# Fitting an antibody to a MoaD/ThiS family protein

How can one antibody surface complement basic side chains, nonpolar patches and a glycine-rich tail that offers mostly backbone? This site on a MoaD/ThiS family protein from Saprospiraceae presents all three.

Target: MITIFIPTPLRRFTSDKSSVIVAARNVTEAIRQLITSHPSLSPYIYDESELIRKHVRIYLGEEDIREKQGTDTLLKDGDELSIIPAIAGGSGLVN

Starting Fv: VH: QVHLEESGGGLVKPGGSLRLSCVASGFTFSKYTMSWIRQAPGKGLEWLSYIGKTDSDVSNADSMKGRFTISRDNARSSLYLQVHSLRVEDTAVYYCARLTFDKVDWVAVIDHWGQGTLVTVSS VL: QSALTQPPSASGTPGQRVTISCSGSSSNIDVLGAHWYQQLPGTAPKLLIYSNNKRPSGVPDRFSGSRSGTSASLAISGLRSEDEADYYCAAFDIDVSGTVFGTGTKVTVL

Predicted complex (target, then binder):
Amino acid sequence: MITIFIPTPLRRFTSDKSSVIVAARNVTEAIRQLITSHPSLSPYIYDESELIRKHVRIYLGEEDIREKQGTDTLLKDGDELSIIPAIAGGSGLVN
Amino acid sequence: QVHLEESGGGLVKPGGSLRLSCVASGFTFSKYTMSWIRQAPGKGLEWLSYIGKTDSDVSNADSMKGRFTISRDNARSSLYLQVHSLRVEDTAVYYCARLTFDKVDWVAVIDHWGQGTLVTVSS
Amino acid sequence: QSALTQPPSASGTPGQRVTISCSGSSSNIDVLGAHWYQQLPGTAPKLLIYSNNKRPSGVPDRFSGSRSGTSASLAISGLRSEDEADYYCAAFDIDVSGTVFGTGTKVTVL
Repeated sequence: MITIFIPTPLRRFTSDKSSVIVAARNVTEAIRQLITSHPSLSPYIYDESELIRKHVRIYLGEEDIREKQGTDTLLKDGDELSIIPAIAGGSGLVN
Repeated sequence: QVHLEESGGGLVKPGGSLRLSCVASGFTFSKYTMSWIRQAPGKGLEWLSYIGKTDSDVSNADSMKGRFTISRDNARSSLYLQVHSLRVEDTAVYYCARLTFDKVDWVAVIDHWGQGTLVTVSS
Repeated sequence: QSALTQPPSASGTPGQRVTISCSGSSSNIDVLGAHWYQQLPGTAPKLLIYSNNKRPSGVPDRFSGSRSGTSASLAISGLRSEDEADYYCAAFDIDVSGTVFGTGTKVTVL
């Protein structure tokens, strides 16, 4: 079972849940299971060709999947995915 | 204190080229996504590009297509914008900017700007 | 590249409340929210409000923001002469894969 963390702005499409649990063997399957359960997420994750949008970053734990096998990256029971719908960088906003 | 200082602007003829630089201090430059934004005289703000931690993580506005190239040198804490085939409509103040990310809210926002460098394209 | 729509100007007298609207779309403000920048005459923009309604350190609490659907609003309470500036909203746009800025609003203190 894979935990997918949902960014705050998109939680209105997951019944206000901060995470969704899916059964998946790779990232492609995990995202498809997420969209199957919550179809209103689709325009924010997928482009018109049903490919993951270029500005969407997906992390397996703390590792960007682009540094692994991309969406073909294999998943194990207990793995955690994070979706970041904007270009990430730095730490913390303003003090 | 976060500080961003642009340089390399100036007067150039149409068709010319310039290399804009931005030297960063007061933060760990290599950990931040950086950006170029421009503002034509008397006009609004126009985003040009984001560059992530390495040169391979770039997002460009359509207005940059084929003429502008963003890059960075983390060892020198420096951001660059190479501009080619300049046109009169490229006349603007060019701003270096830092992007910051809030993990809790998953928000990315420009939180610091340099003072800008003026590029004037005129024959 | 799309711009967010703002009124070109707004005005008030000292002590009044001024609001500035920002109209976006389902590809930008509705997704990741809105940010606001203040640009004093002859200076670089400065972050004023981020993530709809959050103030960075050092921004007075008389500046506040909100979002409703695809639109955002900036409010300046207790208007002061130093608030005379241009104000820009901004949002990440998922179709542009980058930031779109608003058209800008010049605030005049009468």

All structures are models, and every effect on binding comes from computation rather than experiment. Numbering is sequential along each chain. Antibody residues are marked heavy-chain or light-chain, and unmarked residues are the target's. Each variant builds on the incumbent, the best design so far.

## Heavy-chain Y32→S/W106→Y and light-chain V31→L

Problem: What follows from shrinking aromatics in CDR-H1 and CDR-H3 while enlarging a CDR-L1 valine?

Solution: The combination is predicted to be tolerated, and the incumbent stays. Heavy-chain S32 loses the G90 contact, and heavy-chain Y106 retains only P7 from the tryptophan's F5, P7, S82 and I84. Light-chain L31 still meets Y44. The contacts do not explain why these losses cost so little.

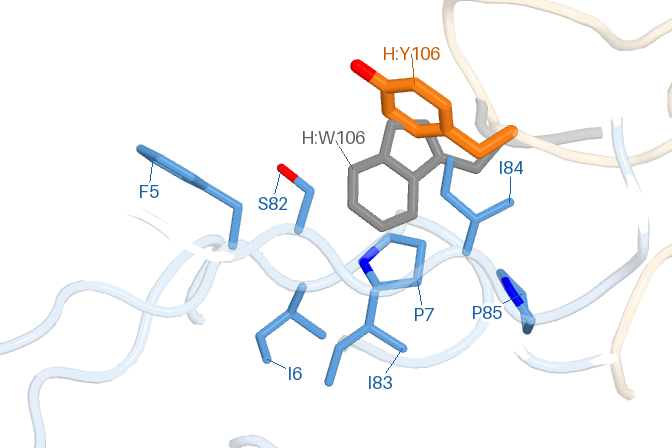
Heavy-chain W106→Y near F5, P7 and I84, with the old side chain gray, the new orange and target residues blue. In every panel, a dashed line is a polar contact in that particular model; the discussion ignores those that don't recur across predictions.

## Heavy-chain S59→R/F101→L and light-chain L32→D

Problem: How do new charges in CDR-H2 and CDR-L1 fare alongside a CDR-H3 leucine?

Solution: The variant ranks worse and is dropped. Its placement is too uncertain to assign contacts. Light-chain L32 originally lies against P9 and P85, where aspartate plausibly fits poorly, but no mutation is isolated.

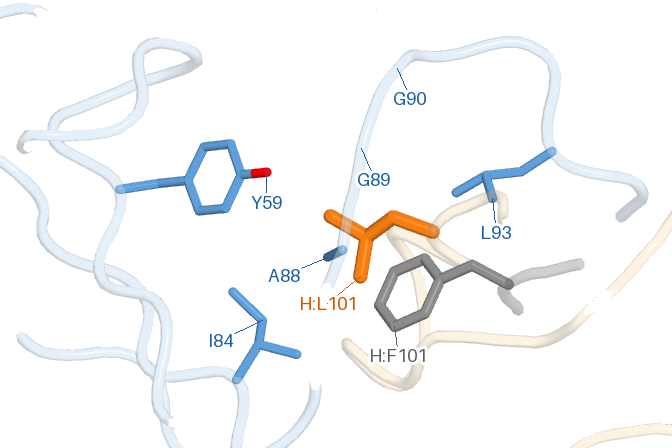
Heavy-chain F101→L near I84 and A88.

## Heavy-chain T100→A/F101→L

Problem: What if two neighboring CDR-H3 residues shrink?

Solution: This pair is predicted to be advantageous and becomes the incumbent. Heavy-chain A100 gives up threonine's hydrogen bond to the G92 backbone and its L93 packing, while heavy-chain L101 keeps I84 and adds A88. Heavy-chain L99 also reaches A88, and heavy-chain K53 pairs with E67. Smaller side chains may let the tail settle closer.

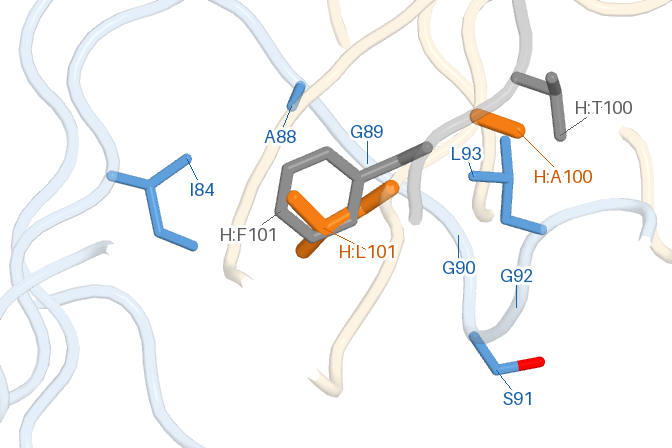
Heavy-chain T100→A/F101→L beside I84, A88 and G92.

## Light-chain D95→N

Problem: Does this CDR-L3 position need its charge?

Solution: The ranking is essentially unchanged, so the incumbent remains. A salt bridge to R53 fades to a glancing contact, suggesting that this ion pair contributes little.

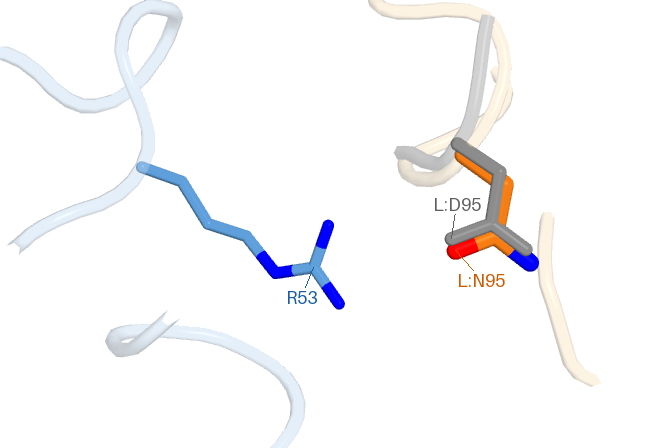
Light-chain D95→N beside R53.

## Heavy-chain K31→M/D102→G/V104→I

Problem: What comes of removing charges from CDR-H1 and CDR-H3 while enlarging a CDR-H3 valine?

Solution: The variant is predicted to bind worse and is set aside. The pose shifts. Heavy-chain G102 gains a backbone hydrogen bond with S91, but heavy-chain M31 loses one with G90, and heavy-chain I104 finds no stable partner. The cost may lie in the repositioning.

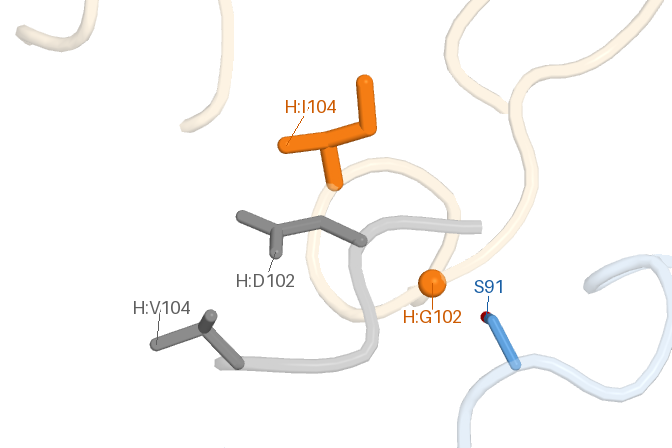
Heavy-chain D102→G/V104→I with S91, the old binder overlaid on the new pose.

## Light-chain F92→H

Problem: Can a polar ring replace phenylalanine in CDR-L3?

Solution: Histidine is predicted to weaken binding and is not kept. It holds A86 but loses H55, and the hydrogen bond from light-chain S97 to H55 also disappears. A larger nonpolar ring seems to support this patch better.

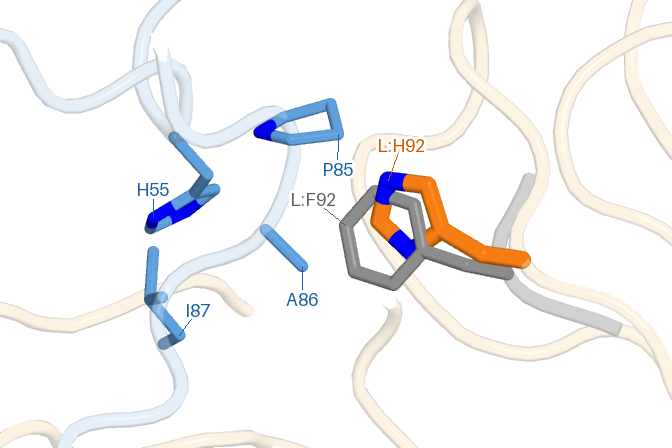
Light-chain F92→H near H55 and A86.

## Heavy-chain D57→E

Problem: What does lengthening this CDR-H2 acid do?

Solution: The mutation is predicted to be damaging, so aspartate stays. Aspartate bridges both R57 and R66, whereas glutamate holds only R66. The extra methylene probably misplaces the carboxylate.

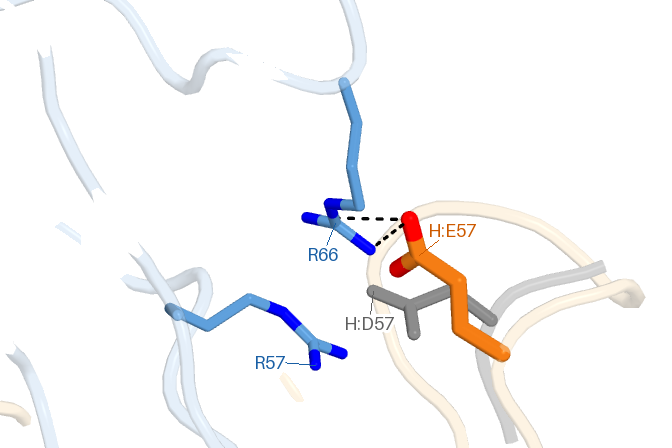
Heavy-chain D57→E with R57 and R66.

## Light-chain I94→L

Problem: Are these isomers interchangeable in CDR-L3?

Solution: Leucine ranks worse and is discarded. Packing against Y44 and H55 survives, but the backbone hydrogen bond to R53 does not. Branching at the beta carbon may help position the loop for that bond.

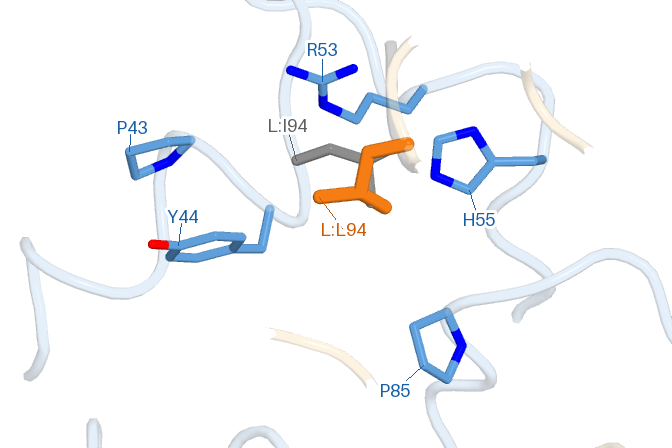
Light-chain I94→L among Y44, R53 and H55.

## Heavy-chain W106→D

Problem: What happens when a small acid replaces the CDR-H3 tryptophan?

Solution: Aspartate is predicted to strengthen binding and enters the incumbent. It still touches P7 and I84 and adds a hydrogen bond to the T8 backbone, although heavy-chain D105 loses its own bond there. A well-placed acceptor appears more useful here than a large ring.

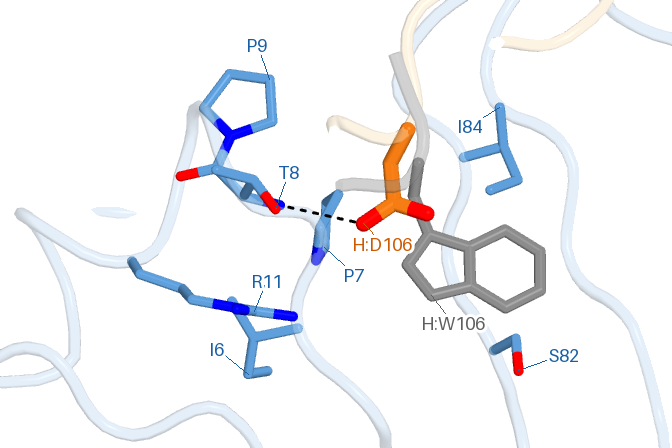
Heavy-chain W106→D beside P7, T8 and I84.

## Light-chain L32→F/I94→V/D95→N

Problem: How does a CDR-L1 aromatic combine with a smaller residue and a neutralized acid in CDR-L3?

Solution: The trio is predicted to bind better and carries forward. Light-chain F32 adds Y44 to its P9 and P85 contacts, plausibly filling this nonpolar patch more fully. Light-chain V94 loses H55 but keeps the R53 backbone bond, and light-chain N95 trades the R53 salt bridge for a hydrogen bond. Credit cannot be divided among them.

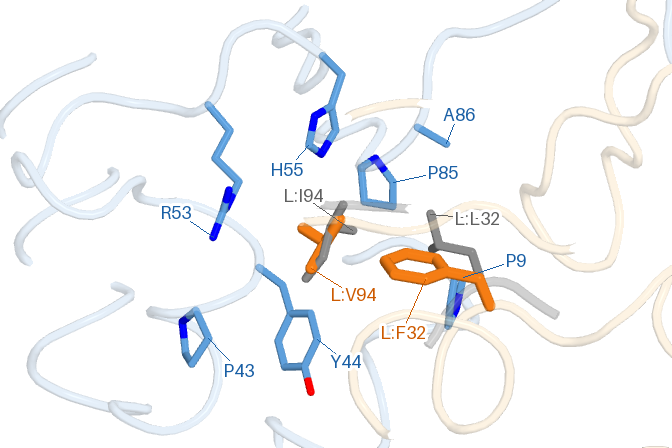
Light-chain L32→F/I94→V near P9, Y44, R53 and P85.

## Heavy-chain D105→S and light-chain Y50→W

Problem: What do a CDR-H3 serine and a larger framework ring change?

Solution: Both together are predicted to be tolerated, leaving the incumbent in place. Heavy-chain position 105 only grazes T8 and P9 either way. Light-chain W50 exchanges L93 and N95 for V94, apparently an even trade along the target's tail.

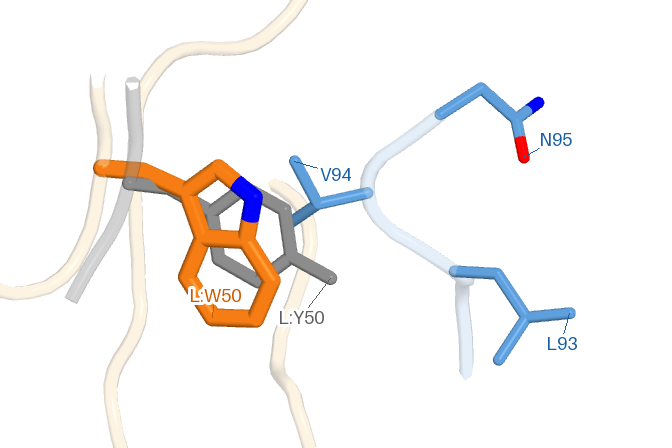
Light-chain Y50→W beside L93, V94 and N95.

## Heavy-chain V109→T and light-chain S26→L/V31→I

Problem: How does a more polar CDR-H3 fare with a bulkier CDR-L1?

Solution: The variant ranks far worse and is rejected. Heavy-chain T109 loses L93, light-chain L26 loses the backbone hydrogen bond to Y44, and light-chain I31 keeps Y44 but loses P9 and F13. Any of these could contribute.

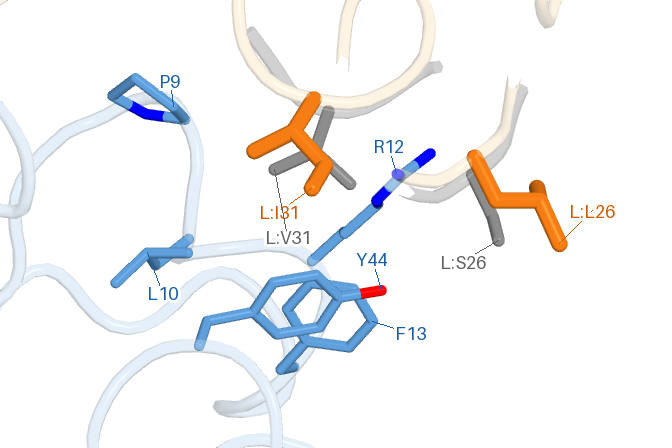
Light-chain S26→L/V31→I near P9, F13 and Y44.

## Heavy-chain K53→V/V104→E/D105→T

Problem: What results from removing a CDR-H2 lysine and moving a CDR-H3 acid one position?

Solution: These mutations are predicted to be advantageous together and give a new incumbent. Their own contacts do not explain why. Heavy-chain position 53 has no stable partner before or after, heavy-chain E104 loses a backbone bond to T8, and heavy-chain T105 remains peripheral. The benefit may be indirect, since light-chain F32 gains A86 and light-chain F92 gains I87.

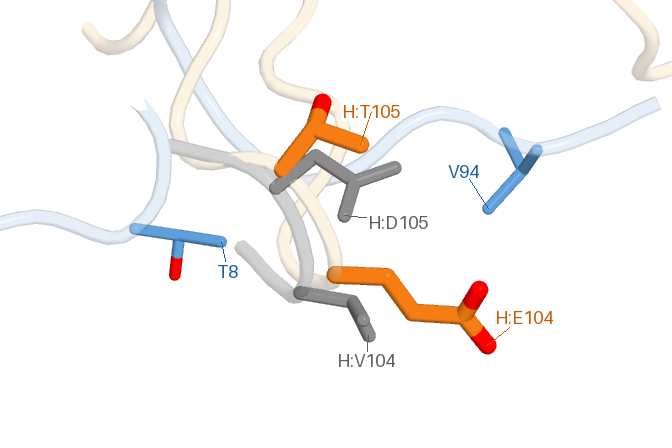
Heavy-chain V104→E/D105→T with T8 and V94.

## Heavy-chain V107→W and light-chain V31→Y

Problem: What if aromatics replace valines in CDR-H3 and CDR-L1?

Solution: Binding is predicted to weaken sharply, and the incumbent stands. Heavy-chain W107 reaches P9, Y44, P85 and I87, while light-chain Y31 keeps F13 and gains a backbone bond to R12 but loses P9 and Y44. Heavy-chain D106 loses its T8 backbone bond and light-chain F32 loses P85, suggesting that the new rings displace useful contacts.

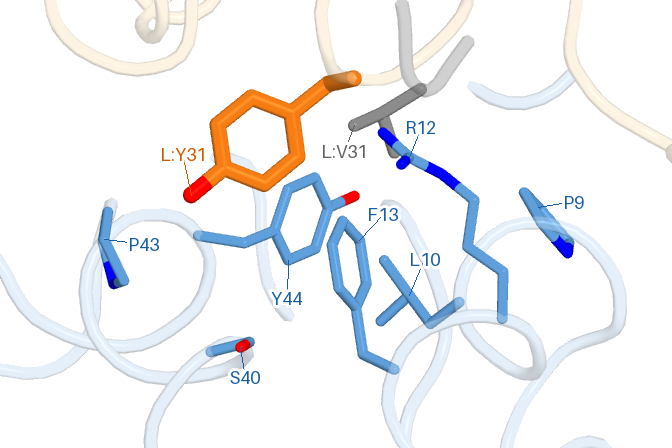
Light-chain V31→Y near P9, R12, F13 and Y44.

## Light-chain V31→L

Problem: What does this CDR-L1 leucine do alone?

Solution: It is predicted to be highly damaging and is not adopted. Leucine keeps F13 and Y44 but swaps P9 for L10. Light-chain F32 loses Y44 and A86, and light-chain S26 loses its Y44 bond. The first variant tolerated this mutation alongside others, when light-chain position 32 held leucine, so the neighboring phenylalanine may now leave less room.

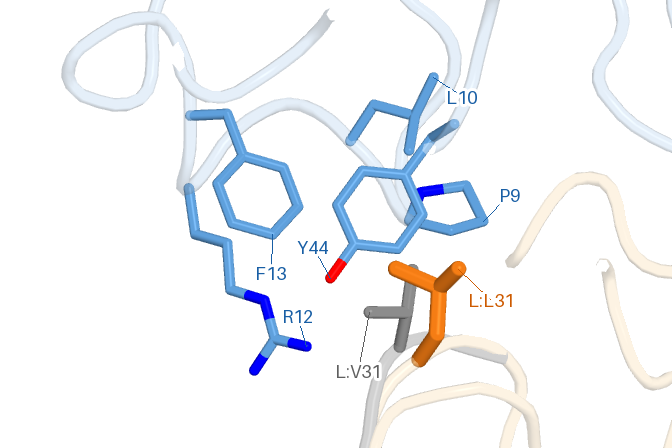
Light-chain V31→L among P9, L10, F13 and Y44.

## The final design and what the target favors

The overall best carries heavy-chain K53→V/T100→A/F101→L/V104→E/D105→T/W106→D and light-chain L32→F/I94→V/D95→N. It ranks far better than the start, with a confidently modelled interface.

Final Fv: VH: QVHLEESGGGLVKPGGSLRLSCVASGFTFSKYTMSWIRQAPGKGLEWLSYIGVTDSDVSNADSMKGRFTISRDNARSSLYLQVHSLRVEDTAVYYCARLALDKETDVAVIDHWGQGTLVTVSS VL: QSALTQPPSASGTPGQRVTISCSGSSSNIDVFGAHWYQQLPGTAPKLLIYSNNKRPSGVPDRFSGSRSGTSASLAISGLRSEDEADYYCAAFDVNVSGTVFGTGTKVTVL

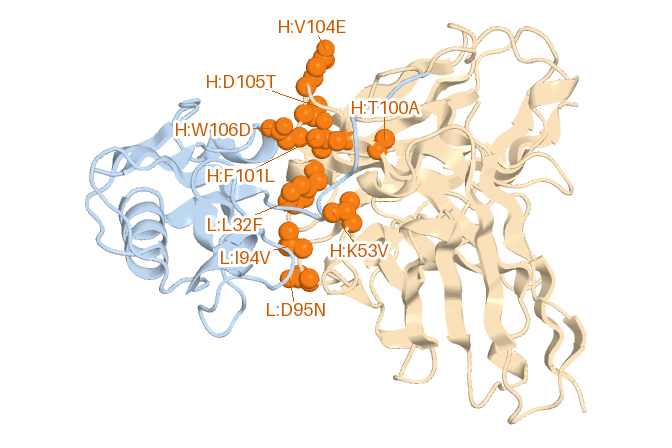
The final complex, with the target pale blue, the binder pale orange and side chains differing from the start as orange spheres.

The predictions favor closely fitted nonpolar packing: compact light-chain V31 against P9, F13 and Y44, aromatic light-chain F32 across P9, Y44, P85 and A86, and light-chain F92 against H55, A86 and I87. Heavy-chain Y50 also covers I87, while heavy-chain T33 and A100 meet the tail.

Among polar contacts, they favor short acids at heavy-chain D57, for R57 and R66, and heavy-chain D106, for T8. Light-chain D30 pairs with R12 throughout the comparison of start and finish, though it is never varied. Beta-branched light-chain V94 preserves a backbone bond to R53, while light-chain position 95 needs no charge.

The modelling argues against lengthening heavy-chain D57, placing histidine at light-chain 92 or leucine at light-chain 94, and enlarging light-chain V31 beside light-chain F32.